Side-chain substitutions in a minibinder against a CVNH domain

A tryptophan lies on one of the strands of the target, a CVNH domain-containing protein from Alcaligenaceae, offering its broad ring to a binder among small, polar and charged neighbours. A helical minibinder of 74 residues was modelled against this site and then varied, each mutant being made from and compared with the best design so far, the current lead. All structures and changes in binding described here were predicted by computation, and none was measured.

Target sequence: MKMTTRLTAVTLAALAMSLLTTPASAGSSTFQNSCRNIKLHSDDNGAWISAECRTRSGNYTKSSIAIRGLINDNGRLRGRSGEQTSYQKSCRDRRISWSKEKVSISAVCRTRAGSENNTSIEILNIENQDGKLVRR

Starting binder: QEEEEEIDERLEKILIKIHEYNNDLFQEALKSFSISVLRRLAKSKNEELRYAVKLVLSDREEEGGDDDDEEQQQ

Predicted starting complex, target first:
């Protein structure tokens, strides 16, 4: 029996298999790293993001994507699957910001008591596919 | 009026397919429409088409609105 044990090789393979078998989790957005002029929009019926995103050929093209399920829950921004975005109806000073690791929306949202609360939420799972914003 | 609605629905279906196929082509197609057509498309029930059209409209209207309606008198 081999004393050296392929433990290092087995360990590396186990780590590689762990990386390969790790599901693509709901994760941070990445489009901010290859798009510019990122803007937040809203109207009576919803909200969306626009940006100029780099294509595989190196050009930039405009793209937009809906923000879904973003609501004001008593002064806190929350995501609710299957719901129409409505935070724009009761939140002001709506802003989008980002770093290499994440994209966030912040706003000042009304509470049920009639006060206002500063709140933010990370926007997940948006990537740039060849100049088009898509939801992963 | 009924024919215009049917044409608009067919146009929306085509634009949605173009968008899925190639975003560059989609953006060029949107730029080719008149402001009046774009305003009708901005009412689409397809949110991705609606928001893309609103972006194009915003860009066109910021350029001074050179459509044939009541653009600024200069």
């Amino acid at each position: 029996m081999k004393m050296t044990t392929r433990l290092t090789a087995v360990t590396l393979a186990a780590l590689a298999m762990s990386l390969l078998t790790t599901p693509a989790s709901a994760g941070s957005s990445t489009f901010q790293n290859s798009c510019r002029n990122i803007k937040l929009h809203s109207d009576d019926n919803g909200a969306w993001i626009s940006a100029e995103c780099r294509t595989r050929s190196g050009n930039y093209t405009k793209s937009s994507i809906a923000i879904r399920g973003l609501i004001n829950d008593n002064g806190r921004l929350r995501g609710r699957s299957g719901e129409q975005t409505s935070y724009q109806k009761s939140c002001r000073d709506r802003r989008i910001s980002w770093s290499k690791e994440k994209v966030s929306i912040s706003a000042v949202c009304r509470t049920r008591a009639g006060s206002e609360n500063n709140t933010s939420i990370e926007i997940l799972n948006i990537e740039n596919q060849d100049g088009k914003l898509v939801r992963r | 009026q009924e024919e215009e609605e049917e044409i608009d629905e067919r146009l929306e279906k085509i634009l949605i397919k173009i968008h899925e196929y190639n975003n560059d082509l989609f953006q060029e197609a949107l730029k080719s429409f008149s402001i009046s057509v774009l305003r009708r498309l901005a009412k689409s029930k397809n949110e991705e088409l609606r928001y893309a059209v609103k972006l194009v409209l915003s860009d066109r209207e910021e350029e001074g609105g050179d459509d044939d309606d009541e653009e600024q008198q200069q």

The starting binder met the target with two groups of residues. On its first two helices, His19, Asn23, Asp24 and Gln27 formed hydrogen bonds around target Thr61, Lys62, Gly131 and Lys132. On its fourth helix, Tyr51 and Lys54 rested against the target's tryptophan, Trp48, while Leu55 lay against target Ser50 and Lys62. That helix also made salt bridges, from Glu47 and Glu48 to target Arg68, from Lys54 to target Asp43, and from Asp59 to target Lys62.

The first mutant, Asp24Glu in the second helix, left computed binding about the same. The aspartate had touched target Thr61 and formed a hydrogen bond with it. Glutamate, one methylene longer, gave up that bond but reached both Thr55 and Thr61 of the target, while binder Glu48 lost contact with target Ile65. Gains and losses may have cancelled, and the substitution was not kept.

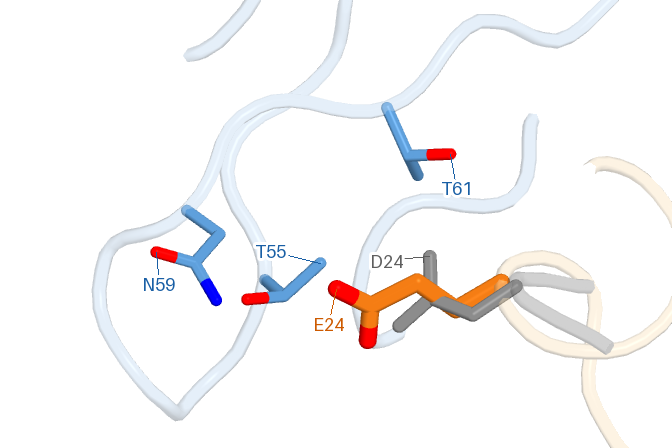
Asp24Glu, with the old side chain in gray, the new one in orange, and target Thr55, Asn59 and Thr61 in blue. Throughout, dashed lines are the polar contacts of just the one model drawn; the discussion ignores those that don't recur across predictions.

With Leu55Phe, in the fourth helix, computed binding went up. The phenyl ring kept the leucine's contacts with target Ser50 and Lys62 and extended to target Ala51 and Ser63. Binder Tyr51 gained a backbone hydrogen bond to target Ser64, although binder Asp24 lost its bond to target Thr61 and binder Glu48 lost its hold on target Ile65 and Ala66. A flat ring spreading over small strand residues plausibly outweighed those losses. This mutant became the current lead.

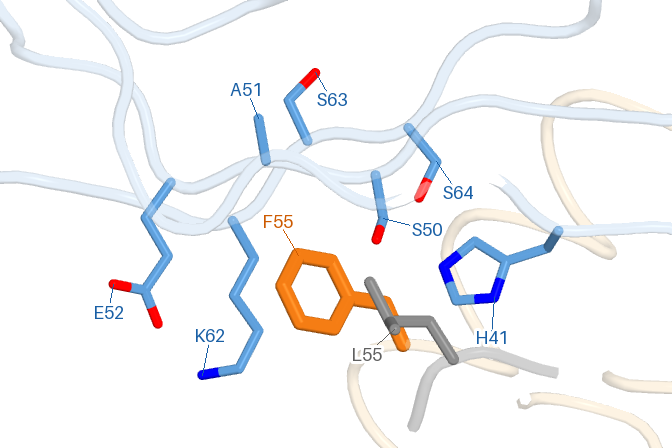
Leu55Phe beside target Ser50, Ala51, Lys62, Ser63 and Ser64.

Glu48Gln, earlier in the same helix, was expected to hurt. The glutamate had formed a salt bridge with target Arg68, whereas glutamine only grazed that residue. Because the two side chains are nearly the same size, the missing negative charge was the likeliest cause. The current lead kept Glu48.

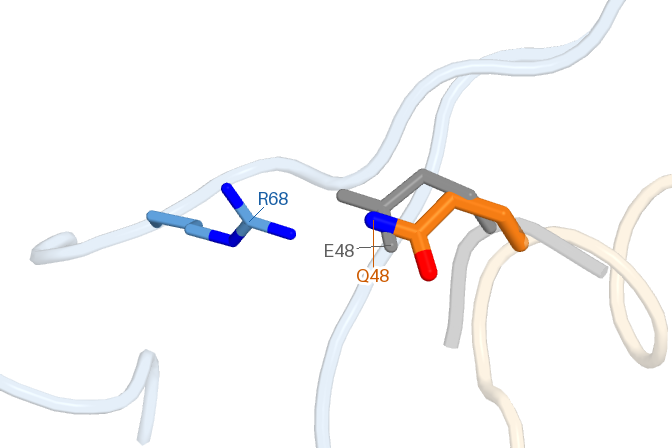
Glu48Gln and target Arg68.

The next mutant combined Glu47Trp, Tyr51Val and Phe55Asp, and computed binding fell steeply. In the current lead, Glu47 had touched target Ala66 and paired with Arg68, Tyr51 had lain against target Trp48 and Ala66, and Phe55 had covered the patch around target Ser50. The mutant could not be placed reliably on the target, so its contacts were unknown. Removing two aromatic rings from one helix face could well have been costly, but no single substitution could be blamed, and all three were dropped.

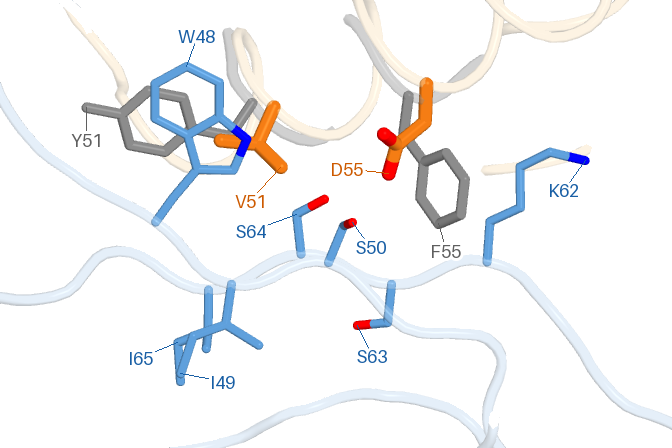
Phe55Asp and Tyr51Val, overlaid on the earlier design's pose, with target Trp48, Ser50, Lys62 and Ser64.

Gln27Thr, Tyr51Gln and Lys54Leu together were expected to hurt badly. Binder Gln27 had made a hydrogen bond to the backbone of target Lys62, Tyr51 and Lys54 had both leaned on target Trp48, and Lys54 had also paired with target Asp43. Again no dependable model of the complex emerged. Replacing both partners of the tryptophan while removing a positive charge offered one explanation, though the effects could not be separated. The current lead stood.

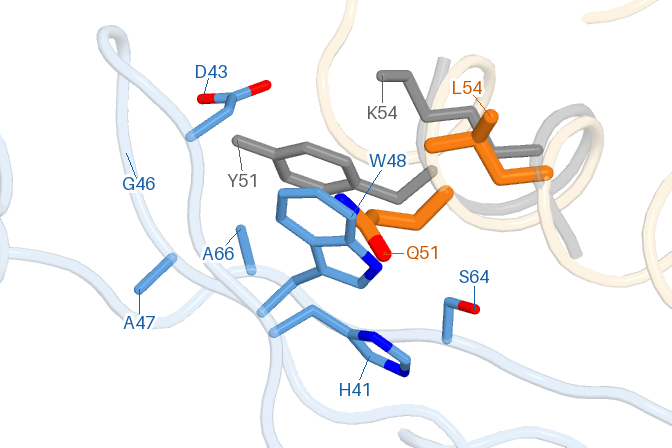
Tyr51Gln and Lys54Leu, overlaid on the earlier design's pose, with target Asp43, Trp48 and Ala66.

Ala52Gly, within the fourth helix, sent computed binding sharply down and was discarded. Alanine and glycine alike only brushed target Ser64, so the contacts did not explain the result, although the binder shifted on the target. Alanine favors a helix, while glycine makes the backbone more flexible. The substitution may therefore have loosened the helix that carried much of the interface.

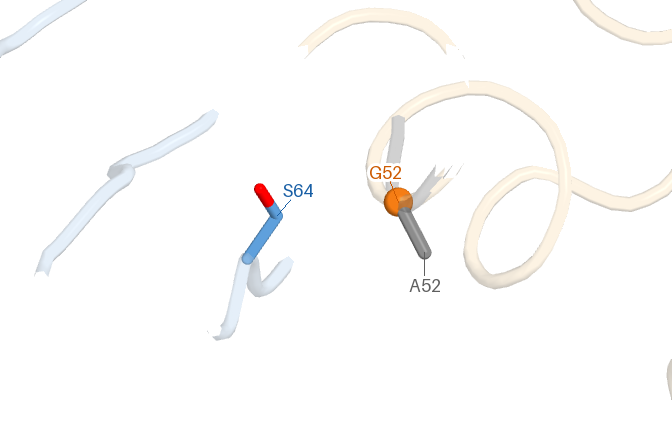
Ala52Gly near target Ser64.

Computed binding also went down for the combination of Gln27Phe, Glu47Gln and Glu71Ile. Phe27 lay against target Lys62 and Ser63, but a phenyl ring cannot make the glutamine's hydrogen bond. Gln47 still touched target Ala66 without the salt bridge to Arg68, and binder position 71 had no lasting contact in either form. As the binder shifted, its Asp24 and Glu48 recovered their hydrogen bonds to target Thr61 and Ala66, but Glu48 lost its pairing with target Arg68 and Tyr51 its bond to target Ser64. With so much rearranged, the cause remained open, and none of the three was kept.

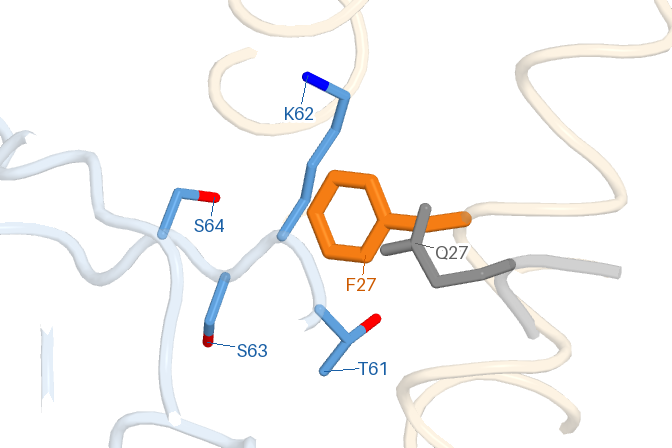
Gln27Phe alongside target Thr61, Lys62, Ser63 and Ser64.

On its own, Glu47Asn was expected to hurt severely. The glutamate had contacted target Ala66 and Arg68, while the asparagine mutant had no trustworthy placement. Losing the salt bridge was only one of the changes, since asparagine is also shorter, offers less nonpolar surface to an alanine, and is a poor helix former. This result could not show that the charge itself was required. Glu47 stayed in the current lead.

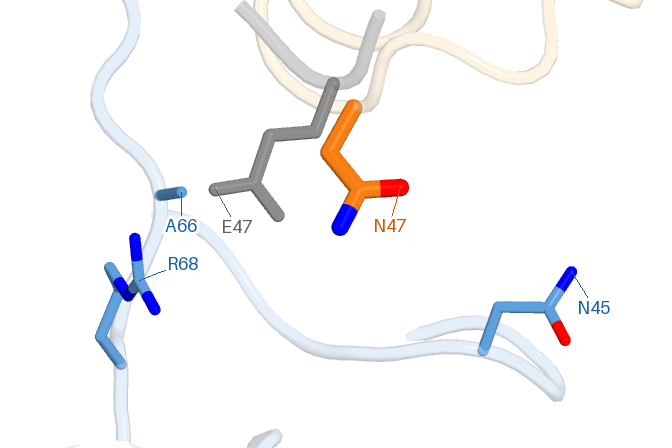
Glu47Asn with target Asn45, Ala66 and Arg68.

Asp24Glu was then tried in the binder carrying Phe55, and computed binding rose. Here the aspartate had only skimmed target Thr55 and Thr61, and glutamate settled against both, despite coming near the like charge of target Asp130. Unlike in the starting binder, the aspartate had no hydrogen bond left to lose, which may be why the extra reach now paid off. The same substitution can fare differently once the rest of the interface has changed. Glu24 joined Phe55 in the current lead.

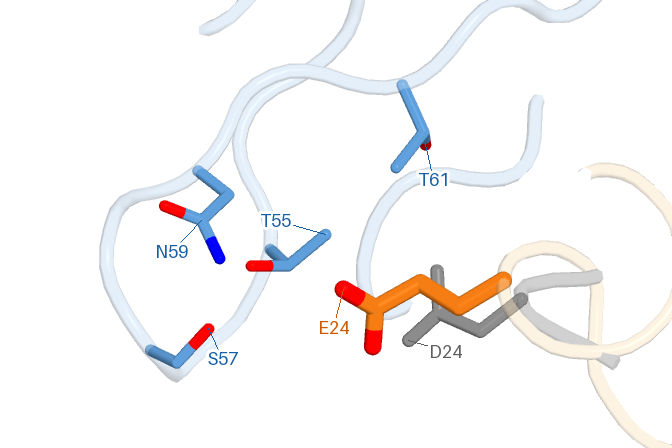
Asp24Glu among target Thr55, Ser57, Asn59 and Thr61.

A mutant carrying Glu47Val, Phe55Thr and Arg60Met was expected to help, and it became the current lead. Val47 kept the contact with target Ala66 while giving up the salt bridge to Arg68. Binder Thr55 covered less surface than the ring had, but it still touched target Lys62 and made a hydrogen bond to target Trp48. Neither arginine nor methionine at binder position 60 held a steady contact.

Elsewhere, binder Glu48 exchanged its pairing with target Arg68 for contact with Ile65 and a hydrogen bond to the Ala66 backbone. Binder His19 regained a backbone hydrogen bond to target Lys132, and Glu24 was no longer close to target Asp130. The credit belonged to the three substitutions as a set, but the result did show that this arrangement could do without either salt bridge to target Arg68.

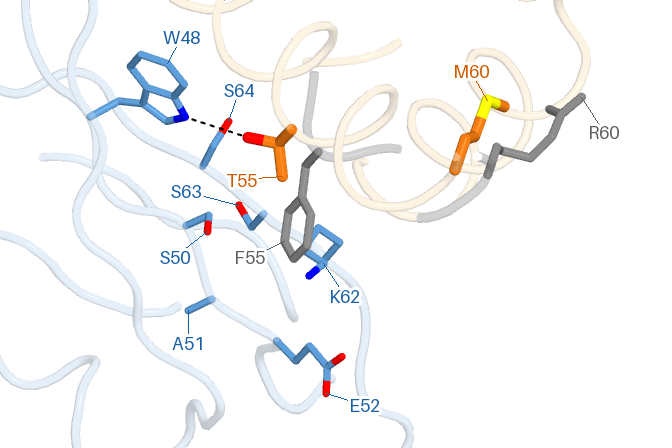
Phe55Thr and Arg60Met with target Trp48, Ser50, Lys62 and Ser64.

Glu48Asp lowered computed binding and was not kept. The glutamate had lain along target Ile65 and Ala66 and bonded to the Ala66 backbone, whereas aspartate made no stable contact. The binder moved, its Val47 leaving target Ala66 and its Tyr51 losing a hydrogen bond and packing with target Asp43, though its Thr55 gained a bond to target Ser64. Since the charge was unchanged, the shorter reach was probably responsible.

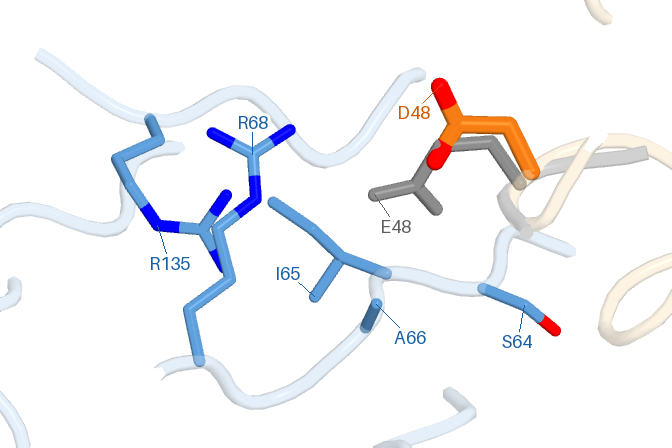
Glu48Asp near target Ile65, Ala66, Arg68 and Arg135.

After Tyr51Trp, computed binding dropped a long way. In the current lead, the tyrosine had touched target Asp43, Trp48 and Ala66 and made hydrogen bonds to Asp43 and the Gly46 backbone. Tryptophan kept all but the bond to target Gly46 and added packing against Gly46 and Ala47. However, binder Val47 and Glu48 lost contacts along target Ile65 and Ala66, including the backbone hydrogen bond. The larger ring seemed to fit at its neighbours' expense, and Tyr51 was retained.

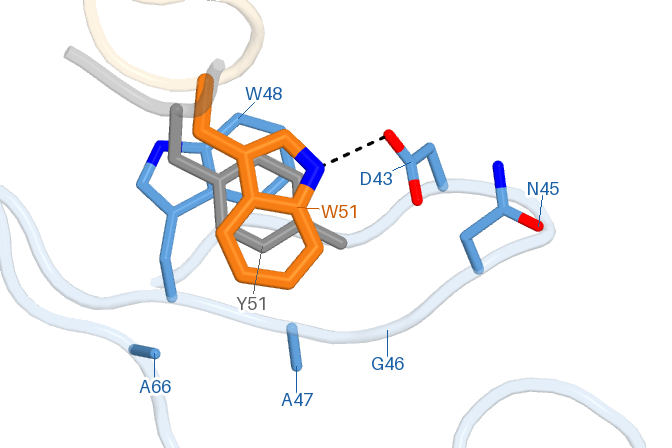
Tyr51Trp among target Asp43, Gly46, Ala47, Trp48 and Ala66.

Gln74Glu, at the binder's C-terminus, made little difference to computed binding. The glutamine had only a glancing contact with target Arg94, and glutamate formed no lasting one, although the binder's placement shifted. A negative charge on a presumably mobile tail was apparently not enough to establish a salt bridge. The current lead was unchanged.

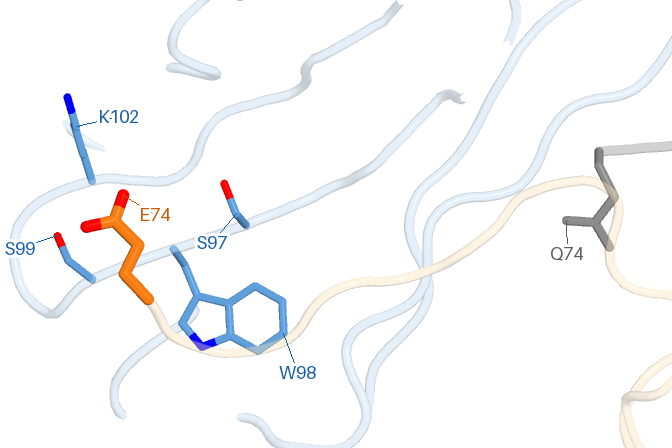
Gln74Glu, with the old binder overlaid on the new pose, near target Ser97, Trp98, Ser99 and Lys102.

Next door, Gln73Lys was expected neither to help nor to hurt, and it was not adopted. Neither side chain engaged the target steadily, so the added positive charge had no evident partner.

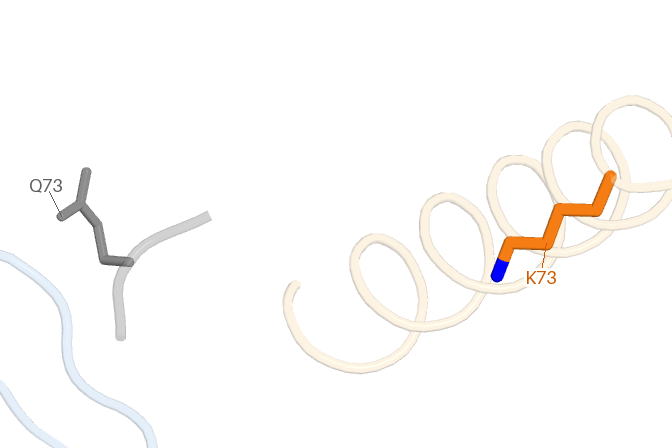
Gln73Lys, with the old binder overlaid on the new pose and no target residue near enough to draw.

Computed binding likewise stayed about level with Gln74Ser. The small serine lost the glutamine's faint touch on target Arg94, suggesting that this contact had contributed little. The current lead kept Gln74.

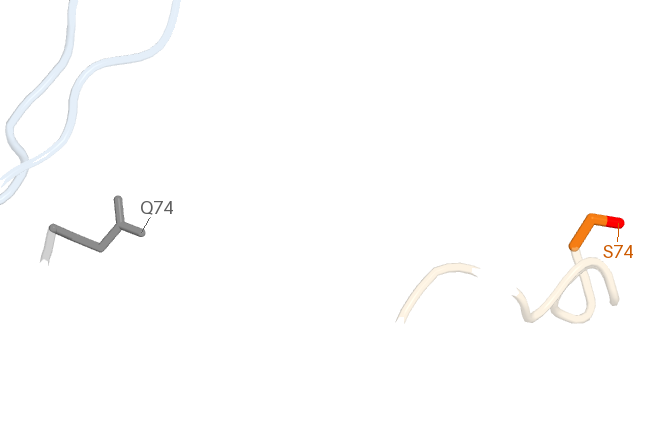
Gln74Ser, with the old binder overlaid on the new pose and no target residue within drawing range.

Back in the fourth helix, Glu48Val was expected to hurt greatly. Valine held none of the glutamate's contacts with target Ile65 and Ala66. As with aspartate, binder Val47 came away from target Ala66 and Tyr51 from target Asp43, and a new bond from binder Thr55 to target Ser64 did not compensate. Glutamine had preserved the length at this position and aspartate the charge, while valine preserved neither, which may explain its larger penalty. Glu48 again remained.

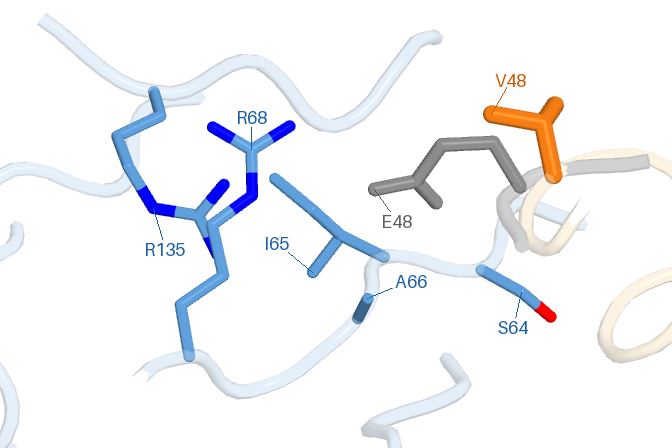
Glu48Val near target Ser64, Ile65, Ala66 and Arg68.

Glu71Asp left computed binding essentially where it had been and was not carried forward. It shortened a side chain in the binder's tail without changing its charge, and neither version made persistent contact with the target.

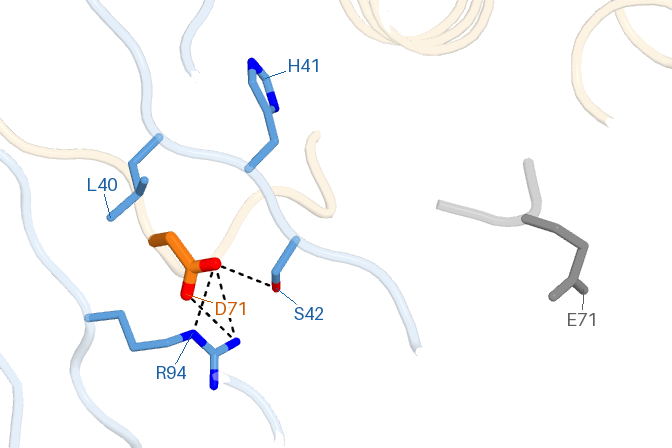
Glu71Asp, with the old binder overlaid on the new pose, and target Leu40, His41, Ser42 and Arg94.

In the first helix, Glu20Asp had no clear effect on computed binding. The glutamate had scarcely reached target Lys132, and aspartate formed a salt bridge with it. Such pairs often yield little at a protein surface, where they must compete with water, and that may have been the case here. The current lead stayed as it was.

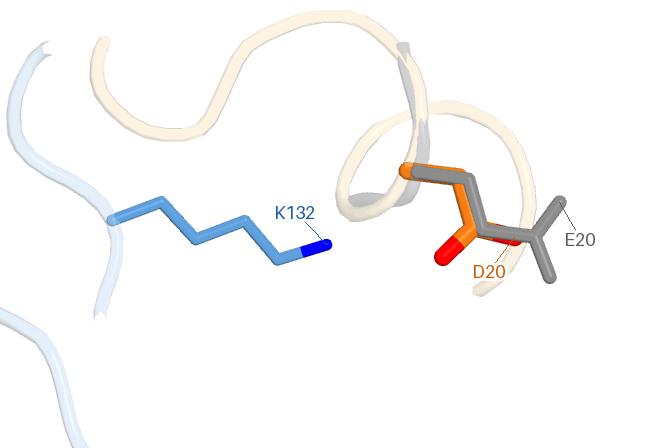
Glu20Asp and target Lys132.

The best design overall carried Asp24Glu, Glu47Val, Leu55Thr and Arg60Met relative to the start, with position 55 having passed through phenylalanine. Its computed binding was far above that of the starting binder, and its interface was predicted with confidence.

Final binder: QEEEEEIDERLEKILIKIHEYNNELFQEALKSFSISVLRRLAKSKNVELRYAVKTVLSDMEEEGGDDDDEEQQQ

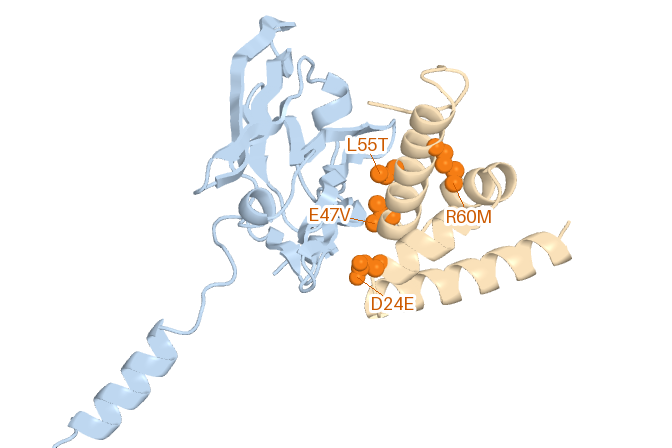
The whole final complex, with the target in pale blue, the binder in pale orange, and the side chains that differ from the start as orange spheres.

Against this target, the predictions favored a well-formed helix laid across target Trp48 and Ala66. On that helix they favored glutamate at binder position 48, apparently for both its length and its charge, and tyrosine at 51, which rested on the tryptophan while bonding to target Asp43 and Gly46. Alanine was strongly preferred to glycine at 52. Position 55 accepted either a phenylalanine spread over the strands or a threonine bonded to target Trp48, and position 47 accepted a valine against target Ala66, although the threonine and valine were tested only together and with Met60.

Around that core, the best model paired binder Lys54, Asp59 and Glu62 with target Asp43, Lys62 and Lys39, respectively. It also used binder His19 against target Lys132 and the amides of Asn23 and Gln27 to bond to the target backbone, though none of these six positions was varied alone. Glutamate was favored at binder position 24 once aspartate had lost its grip on the target's threonines. The predictions argued against glutamine, aspartate or valine at binder position 48, asparagine at 47, tryptophan at 51, and combinations that removed the ring at 51. They were indifferent to the single substitutions in the tail and to an extra salt bridge from position 20.